# Fitting a minibinder to a hemerythrin-like domain

How does a small helical protein hold a surface that mixes greasy side chains, charged groups and exposed loop backbone? It has to cover the nonpolar patches without stranding polar groups away from water. The target here is a hemerythrin-like domain-containing protein from Chitinophagaceae, and the binder has 91 residues.

Target sequence: MKPQTPIKRHPAIVSFSKDHHFGLLLVWKIRQGLQNAIQADRISHYVLYFFKEDLEKHFKDEEQLLFSKLPAGDPLRKQAEADHQTIYKLIAAIEKAKTDTRLLSQLADALEQHIRFEERELFNHLQNNFSSEDLEITAGRYPTRSETLEEKWKDTFWVIKK

Starting binder: MSRRKLSEEERKFLEKLRELLEEARRAKAEFEAKYGSPDFGVDMFIYFLLFLISGEIPRENVAKSYKWLKEDIEEYFPDVAERFERIVRGE

Modelled complex:
Amino acid sequence: MKPQTPIKRHPAIVSFSKDHHFGLLLVWKIRQGLQNAIQADRISHYVLYFFKEDLEKHFKDEEQLLFSKLPAGDPLRKQAEADHQTIYKLIAAIEKAKTDTRLLSQLADALEQHIRFEERELFNHLQNNFSSEDLEITAGRYPTRSETLEEKWKDTFWVIKK
Amino acid sequence: MSRRKLSEEERKFLEKLRELLEEARRAKAEFEAKYGSPDFGVDMFIYFLLFLISGEIPRENVAKSYKWLKEDIEEYFPDVAERFERIVRGE
């Protein structure tokens, strides 16, 4: 069920939400490539590049800075951690089978569902369960990202150049 | 003369997309001011419009590309989504 009214984000959470935009952009790029019948290994190379250069750190920071603040038995923490493990396994599978379009589709679906779970459920849960002081400490430890990953990638398979 | 008619239709299509782009940018700014964070739906939609306007996504591929964005833009900006869909239908 989708929220009808946006929830104002705490500054400590905003930076993580901004990173999610690049993750959902990756999902869109994968789907563009698949629907346009781009050779799967081209898509897989970008996925592996994006994981290594961006997504892996984002996941580790969430685990260390956000999930760790919830009790280990917290159901939403457990779901977030399980989603990360599913995605790690899919990345490893893609690395071994770069031509497998089903793995790419599965990754896109898993990543999208995970990001939406965090935005719609987990982050609200965090904001409701931690003081502003606790969250402000987290904000000071999570660096603002200035990323130019797309400018460094040459094979823009998700668009057609004129 | 059919080539000029198609070019005229393409010109009008692009002009409507550029007007919608400015509307989407305004909506994005208003959302960020109110909620303190950007909305993915409108951000992704703006990127999509830019690719469509530049020709990097051909018009014949619009439906396939838009289907992945539709729910995201509709969540908080249904009027933007509806206007886009009317433009694509030639309305």

Every structure and binding verdict here comes from prediction, and none from measurement. Each variant is built on the incumbent, the best design so far, and compared with it. Changes always refer to the binder.

## The tryptophan patch and its neighbours

Problem: F51, in binder helix 2, rests against target W158 and V159. Is F51M likely to strengthen binding?

Solution: Yes, likely, and the variant becomes the incumbent. M51 keeps target V159 and trades W158 for W28. A flexible nonpolar chain may fit between these groups more easily than a rigid ring.

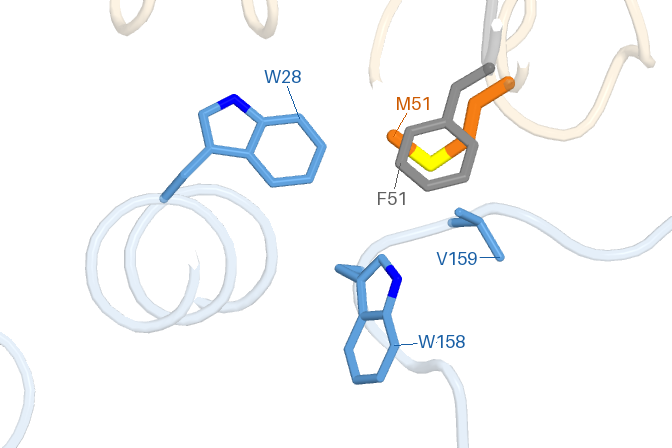
F51M beside target W28, W158 and V159, with the old side chain gray, the new one orange and target residues blue. Only one of the repeated predictions is pictured each time, with dashes for its possible hydrogen bonds; the description keeps to bonds found in a majority of the models.

Problem: Binder loop residue P38 touches target K18 and H21, while S65 in helix 3 hydrogen-bonds to target W28 and Q32. Assess whether P38Q+S65P damages binding.

Solution: It does; predicted binding suffers badly, and the incumbent stays. No reliable bound arrangement emerges. Proline may disrupt helix 3, or glutamine may loosen the loop.

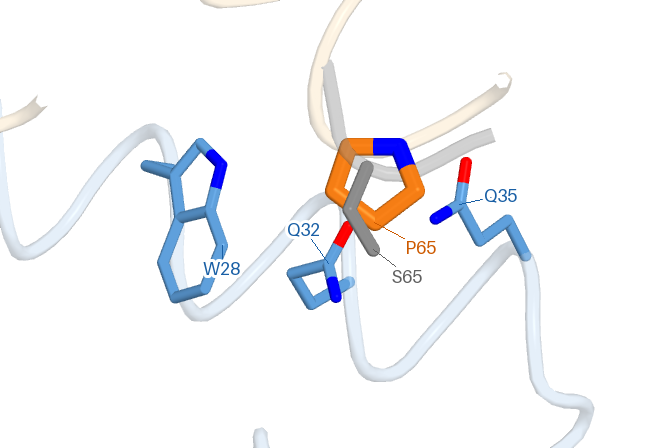
S65P, with the variant laid onto the earlier design's pose, near target W28, Q32 and Q35.

Problem: In binder helix 3, W68 lies against target W28 and R31 and hydrogen-bonds to Q35. D72 forms a salt bridge with target R116. Would you expect W68F+D72Y to help engagement?

Solution: Yes, it should help, and both changes carry forward. F68 keeps the packing without the hydrogen bond. Y72 meets target L24, E112 and R116 and hydrogen-bonds to E112. Replacing an acid near that glutamate plausibly relieves repulsion, though neither change is tested alone. The pair wins despite lost hydrogen bonds to target H21.

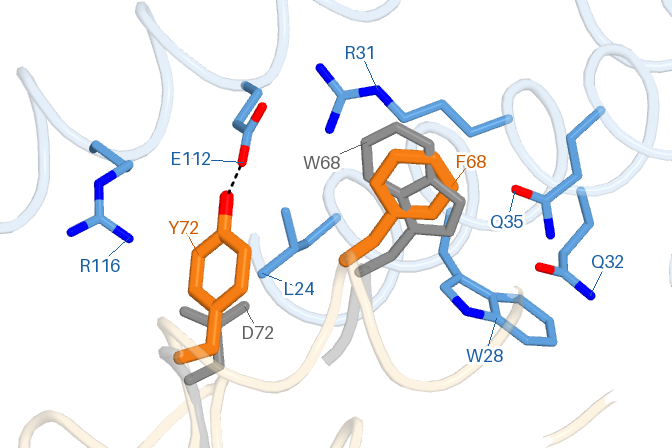
W68F+D72Y among target L24, W28, R31, E112 and R116.

Problem: F40, at the start of binder helix 2, touches target L24 and E119. Y72 touches target L24, E112 and R116. Is F40P+Y72H likely to strengthen binding?

Solution: Yes, likely, making this the incumbent. P40 nestles against target H20, H21 and E119, while H72 keeps L24 and the hydrogen bond to E112. Proline often suits a helix's first turn, and histidine offers a compact polar ring, so either could contribute.

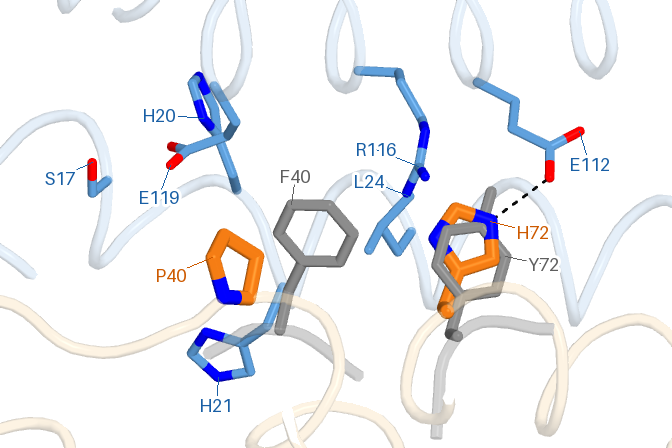
F40P+Y72H near target H20, H21, L24, E112 and E119.

## Helix 2 and the target's N-terminal loop

Problem: Binder D43 touches target H21, while L50, also in helix 2, has no lasting partner on the target. Assess whether D43M+L50E damages binding.

Solution: It doesn't; predicted binding is stable, and the incumbent stays. M43 reaches target K18 as well as H21, E50 finds no partner, and binder Y35 loses target I7. These small shifts may cancel.

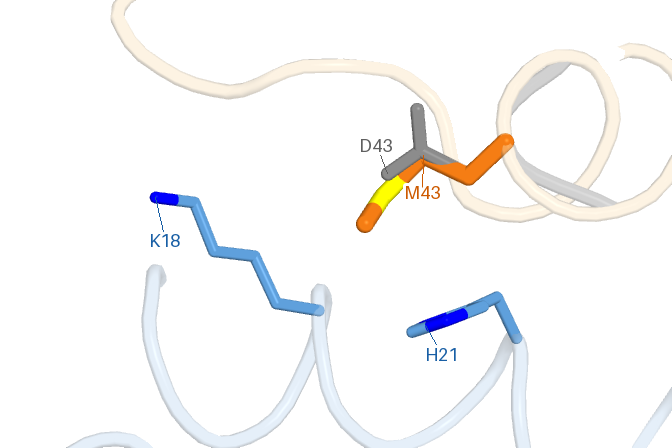
D43M beside target K18 and H21.

Problem: Y35, in binder helix 1, lies along target P6, I7 and K8, with a backbone hydrogen bond to R9. Y76 in helix 3 touches target P6 and R120. Would you expect Y35F+Y76L to help engagement?

Solution: No, it should hinder engagement severely, and it is dropped. F35 keeps only target P6 and the backbone bond, and L76 falls out of contact. Binder Y47 also loses target E150. The tyrosines' reach and hydroxyls may suit this partly polar loop, but their separate roles are unresolved.

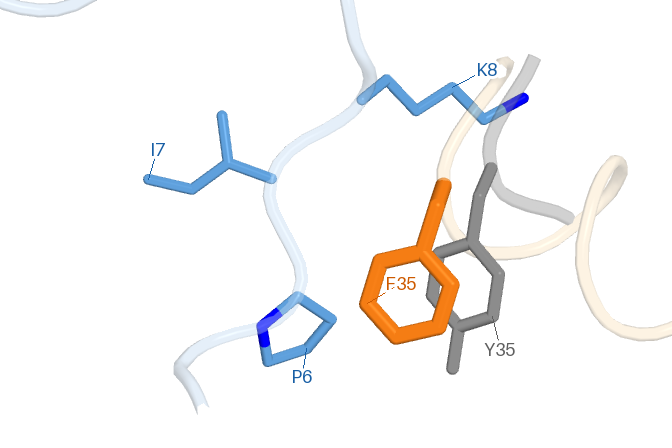
Y35F against target P6, I7 and K8.

Problem: Return to binder D43, which touches target H21. Is D43M alone likely to strengthen binding?

Solution: No, it probably weakens it, so aspartate stays. M43 touches only target H21. A polar group may suit this histidine better, and L50E may have offset the cost earlier, although the contacts do not show how.

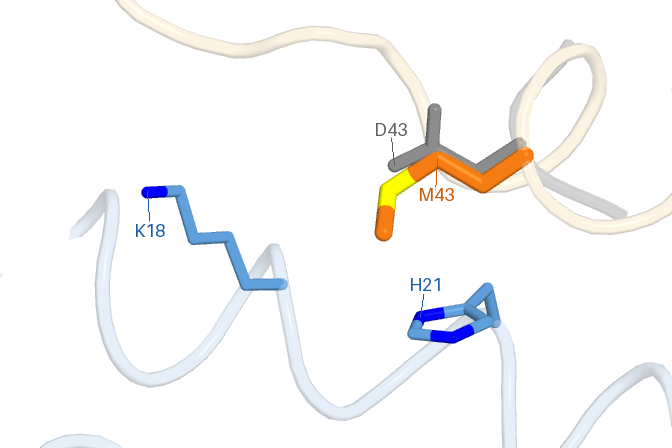
D43M with target K18 and H21.

## Acidic positions and the target's C-terminal loop

Problem: D79, in binder helix 4, makes no sustained contact with the target. Assess whether D79E damages binding.

Solution: It doesn't; predicted binding holds steady, and the change is not kept. E79 preserves the charge and likewise stays clear of the target.

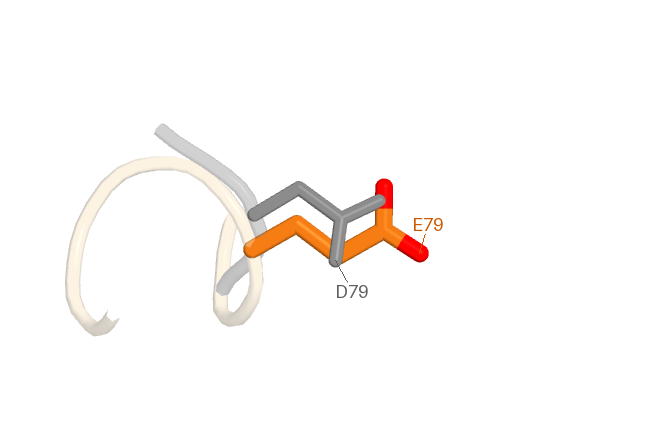
D79E, with no target residue close enough to draw.

Problem: Y47, in binder helix 2, touches target L25 and hydrogen-bonds to E150. Binder E71 in helix 3 sits near the like charge of target E112. Would you expect Y47R+E71D to help engagement?

Solution: No, predicted engagement seems unaffected, and the incumbent stays. R47 keeps target L25 and swaps E150 for a salt bridge with E147. D71 only grazes target R116. One polar partnership may simply substitute for another.

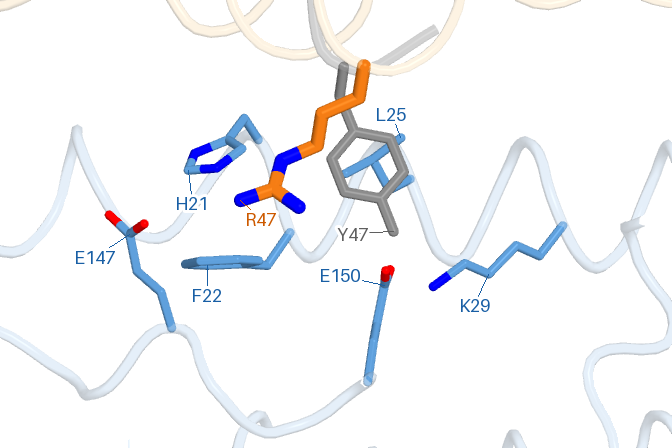
Y47R near target L25, E147 and E150.

Problem: Binder Y47 still meets target L25 and E150. Binder loop residue E56 touches target V159 and pairs backbone to backbone with I160. Is Y47F+E56R likely to strengthen binding?

Solution: No, it probably weakens it, and neither change is kept. F47 touches target L25 and W28 but cannot hydrogen-bond to E150. R56 retains the backbone pairing, adds a bond to target I160 and contacts K162. The missing hydroxyl, or a positive charge beside that lysine, could explain the decline.

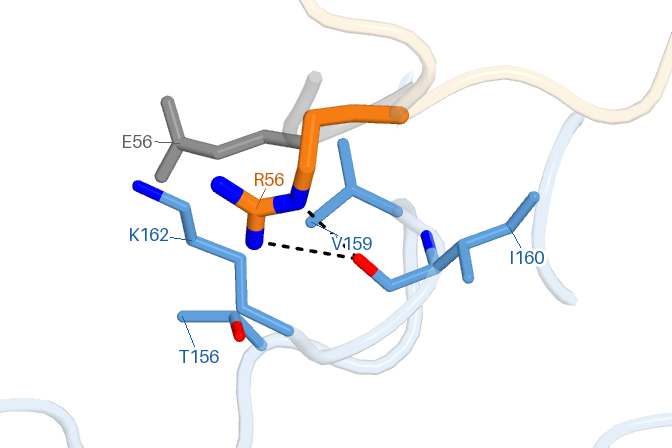
E56R beside target V159, I160 and K162.

Problem: Start again from binder Y47, against target L25 and E150, and binder E56, paired with target I160. Assess whether Y47R+E56P damages binding.

Solution: It does; predicted binding suffers greatly, and the variant is discarded. The binder shifts position. R47 meets target F22 and E147, P56 merely brushes I160, and binder Y35 loses its backbone bond to target R9. Since Y47R was tolerated alongside E71D, suspicion falls on proline, which has no backbone NH to donate.

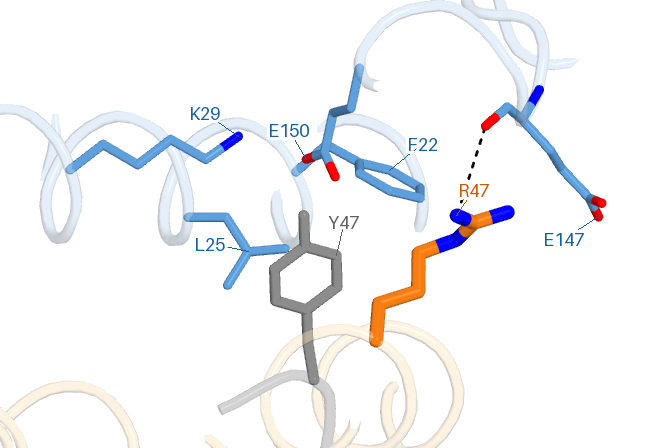
Y47R near target F22, L25, E147 and E150.

## The arginine patch and the interface rim

Problem: In binder helix 3, E75 contacts target P3 and Q4 and forms salt bridges with R116 and R120. Y76 touches target P6 and R120. Would you expect E75Q+Y76F to help engagement?

Solution: No, it should hinder engagement greatly, so the incumbent stays. Q75 touches target Q4 and hydrogen-bonds to R120, but the salt bridges vanish. F76 meets target Q4 and P6 and leaves R120. Lost charge pairing is a plausible cause, though both variants that replace Y76 fare badly.

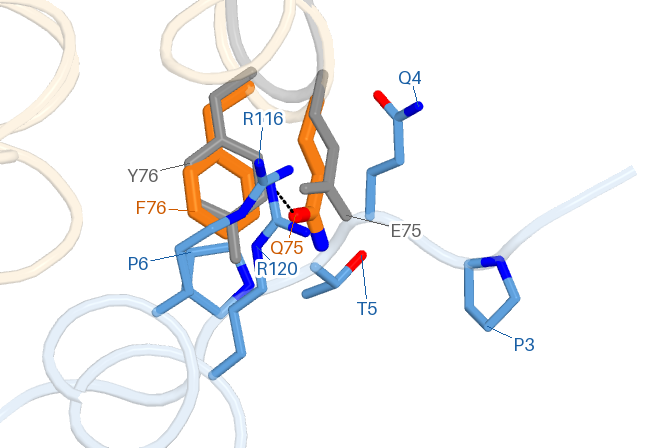
E75Q+Y76F among target P3, Q4, P6, R116 and R120.

Problem: Binder Y35 lines target P6 through R9, and the adjacent loop residue G36 skims target V14. Is Y35W+G36V likely to strengthen binding?

Solution: No, it probably weakens it, and it is set aside. W35 preserves the tyrosine's contacts and V36 touches target K8, so the contacts offer little explanation. Branched valine may strain a turn that glycine accommodates.

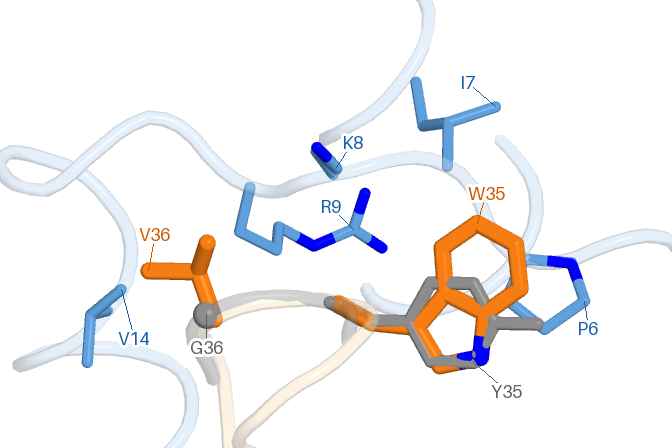
Y35W+G36V along target P6, I7, K8, R9 and V14.

Problem: K34, in binder helix 1, grazes target K8, and binder S65 hydrogen-bonds to target W28. Assess whether K34Y+S65D damages binding.

Solution: It doesn't; predicted binding is about the same, and the incumbent stays. Y34 remains marginal, while D65 keeps the hydrogen bond and leans on target W28. A small polar side chain appears sufficient there.

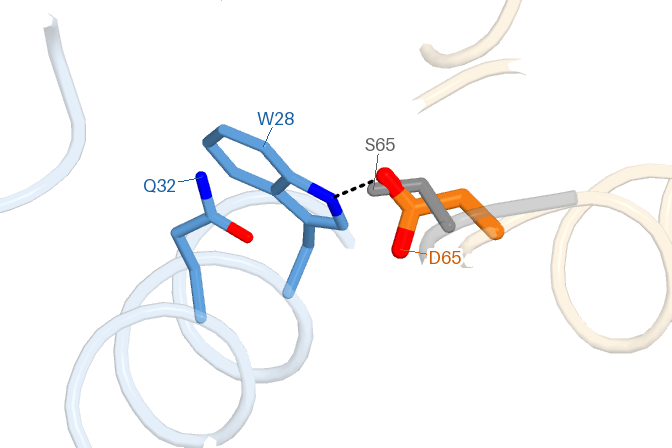
S65D beside target W28 and Q32.

Problem: S54, in binder helix 2, makes only glancing contact with target K162, and V80 in helix 4 has no steady partner on the target. Would you expect S54K+V80L to help engagement?

Solution: Yes, it should help, and this becomes the incumbent. Neither new side chain holds the target, so direct contacts do not explain the gain. Elsewhere, binder Y47 gains a hydrogen bond to target W158 and binder M51 gains W158 and V159, while some other contacts lapse. Better helix stability or internal packing may be responsible.

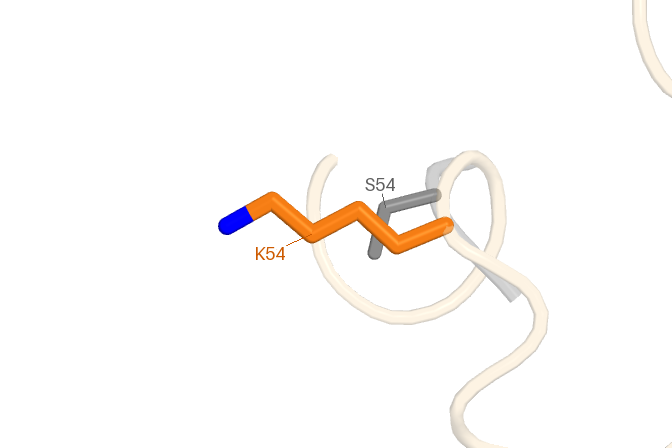
S54K, with no target residue near enough to draw.

## What this target wants

The best design overall carries F40P+F51M+S54K+W68F+D72H+V80L. It has a confidently modelled interface and is predicted to bind far better than the start.

Final binder: MSRRKLSEEERKFLEKLRELLEEARRAKAEFEAKYGSPDPGVDMFIYFLLMLIKGEIPRENVAKSYKFLKEHIEEYFPDLAERFERIVRGE

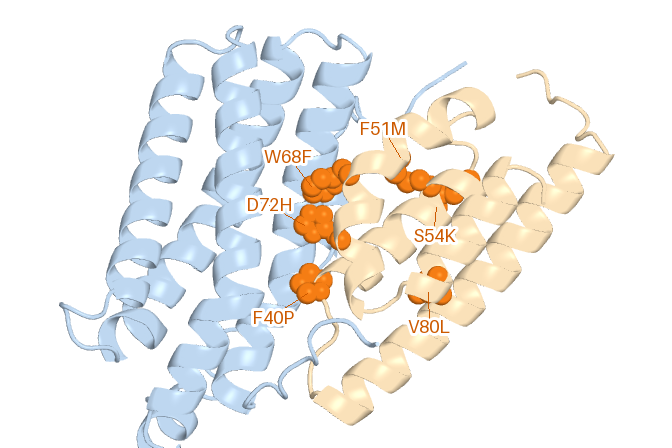
The whole final complex, with the target pale blue, the binder pale orange and side chains that differ from the start as orange spheres.

The predictions favor a nonpolar centre, with binder M44, F48, M51, F68 and L69 covering target L24, L25, W28 and V159. Around it, they favor binder P40 against target H20 and H21, and a neutral hydrogen-bonding ring at binder 72 facing target E112. Binder 43 seems best left as aspartate, 65 small and polar, and 47 able to bond with a target glutamate.

At the edges, they favor binder Y35 and Y76 around target P6, an acid at binder 75 facing target R116 and R120, and backbone pairing from binder 35 and 56 to target R9 and I160. They disfavor variants that put proline at binder 56 or 65, valine at 36 or arginine at 56, or that remove the charge at 75 or the hydroxyls at 35, 47 and 76. Most of these lessons come from paired changes, so each position's share remains an inference.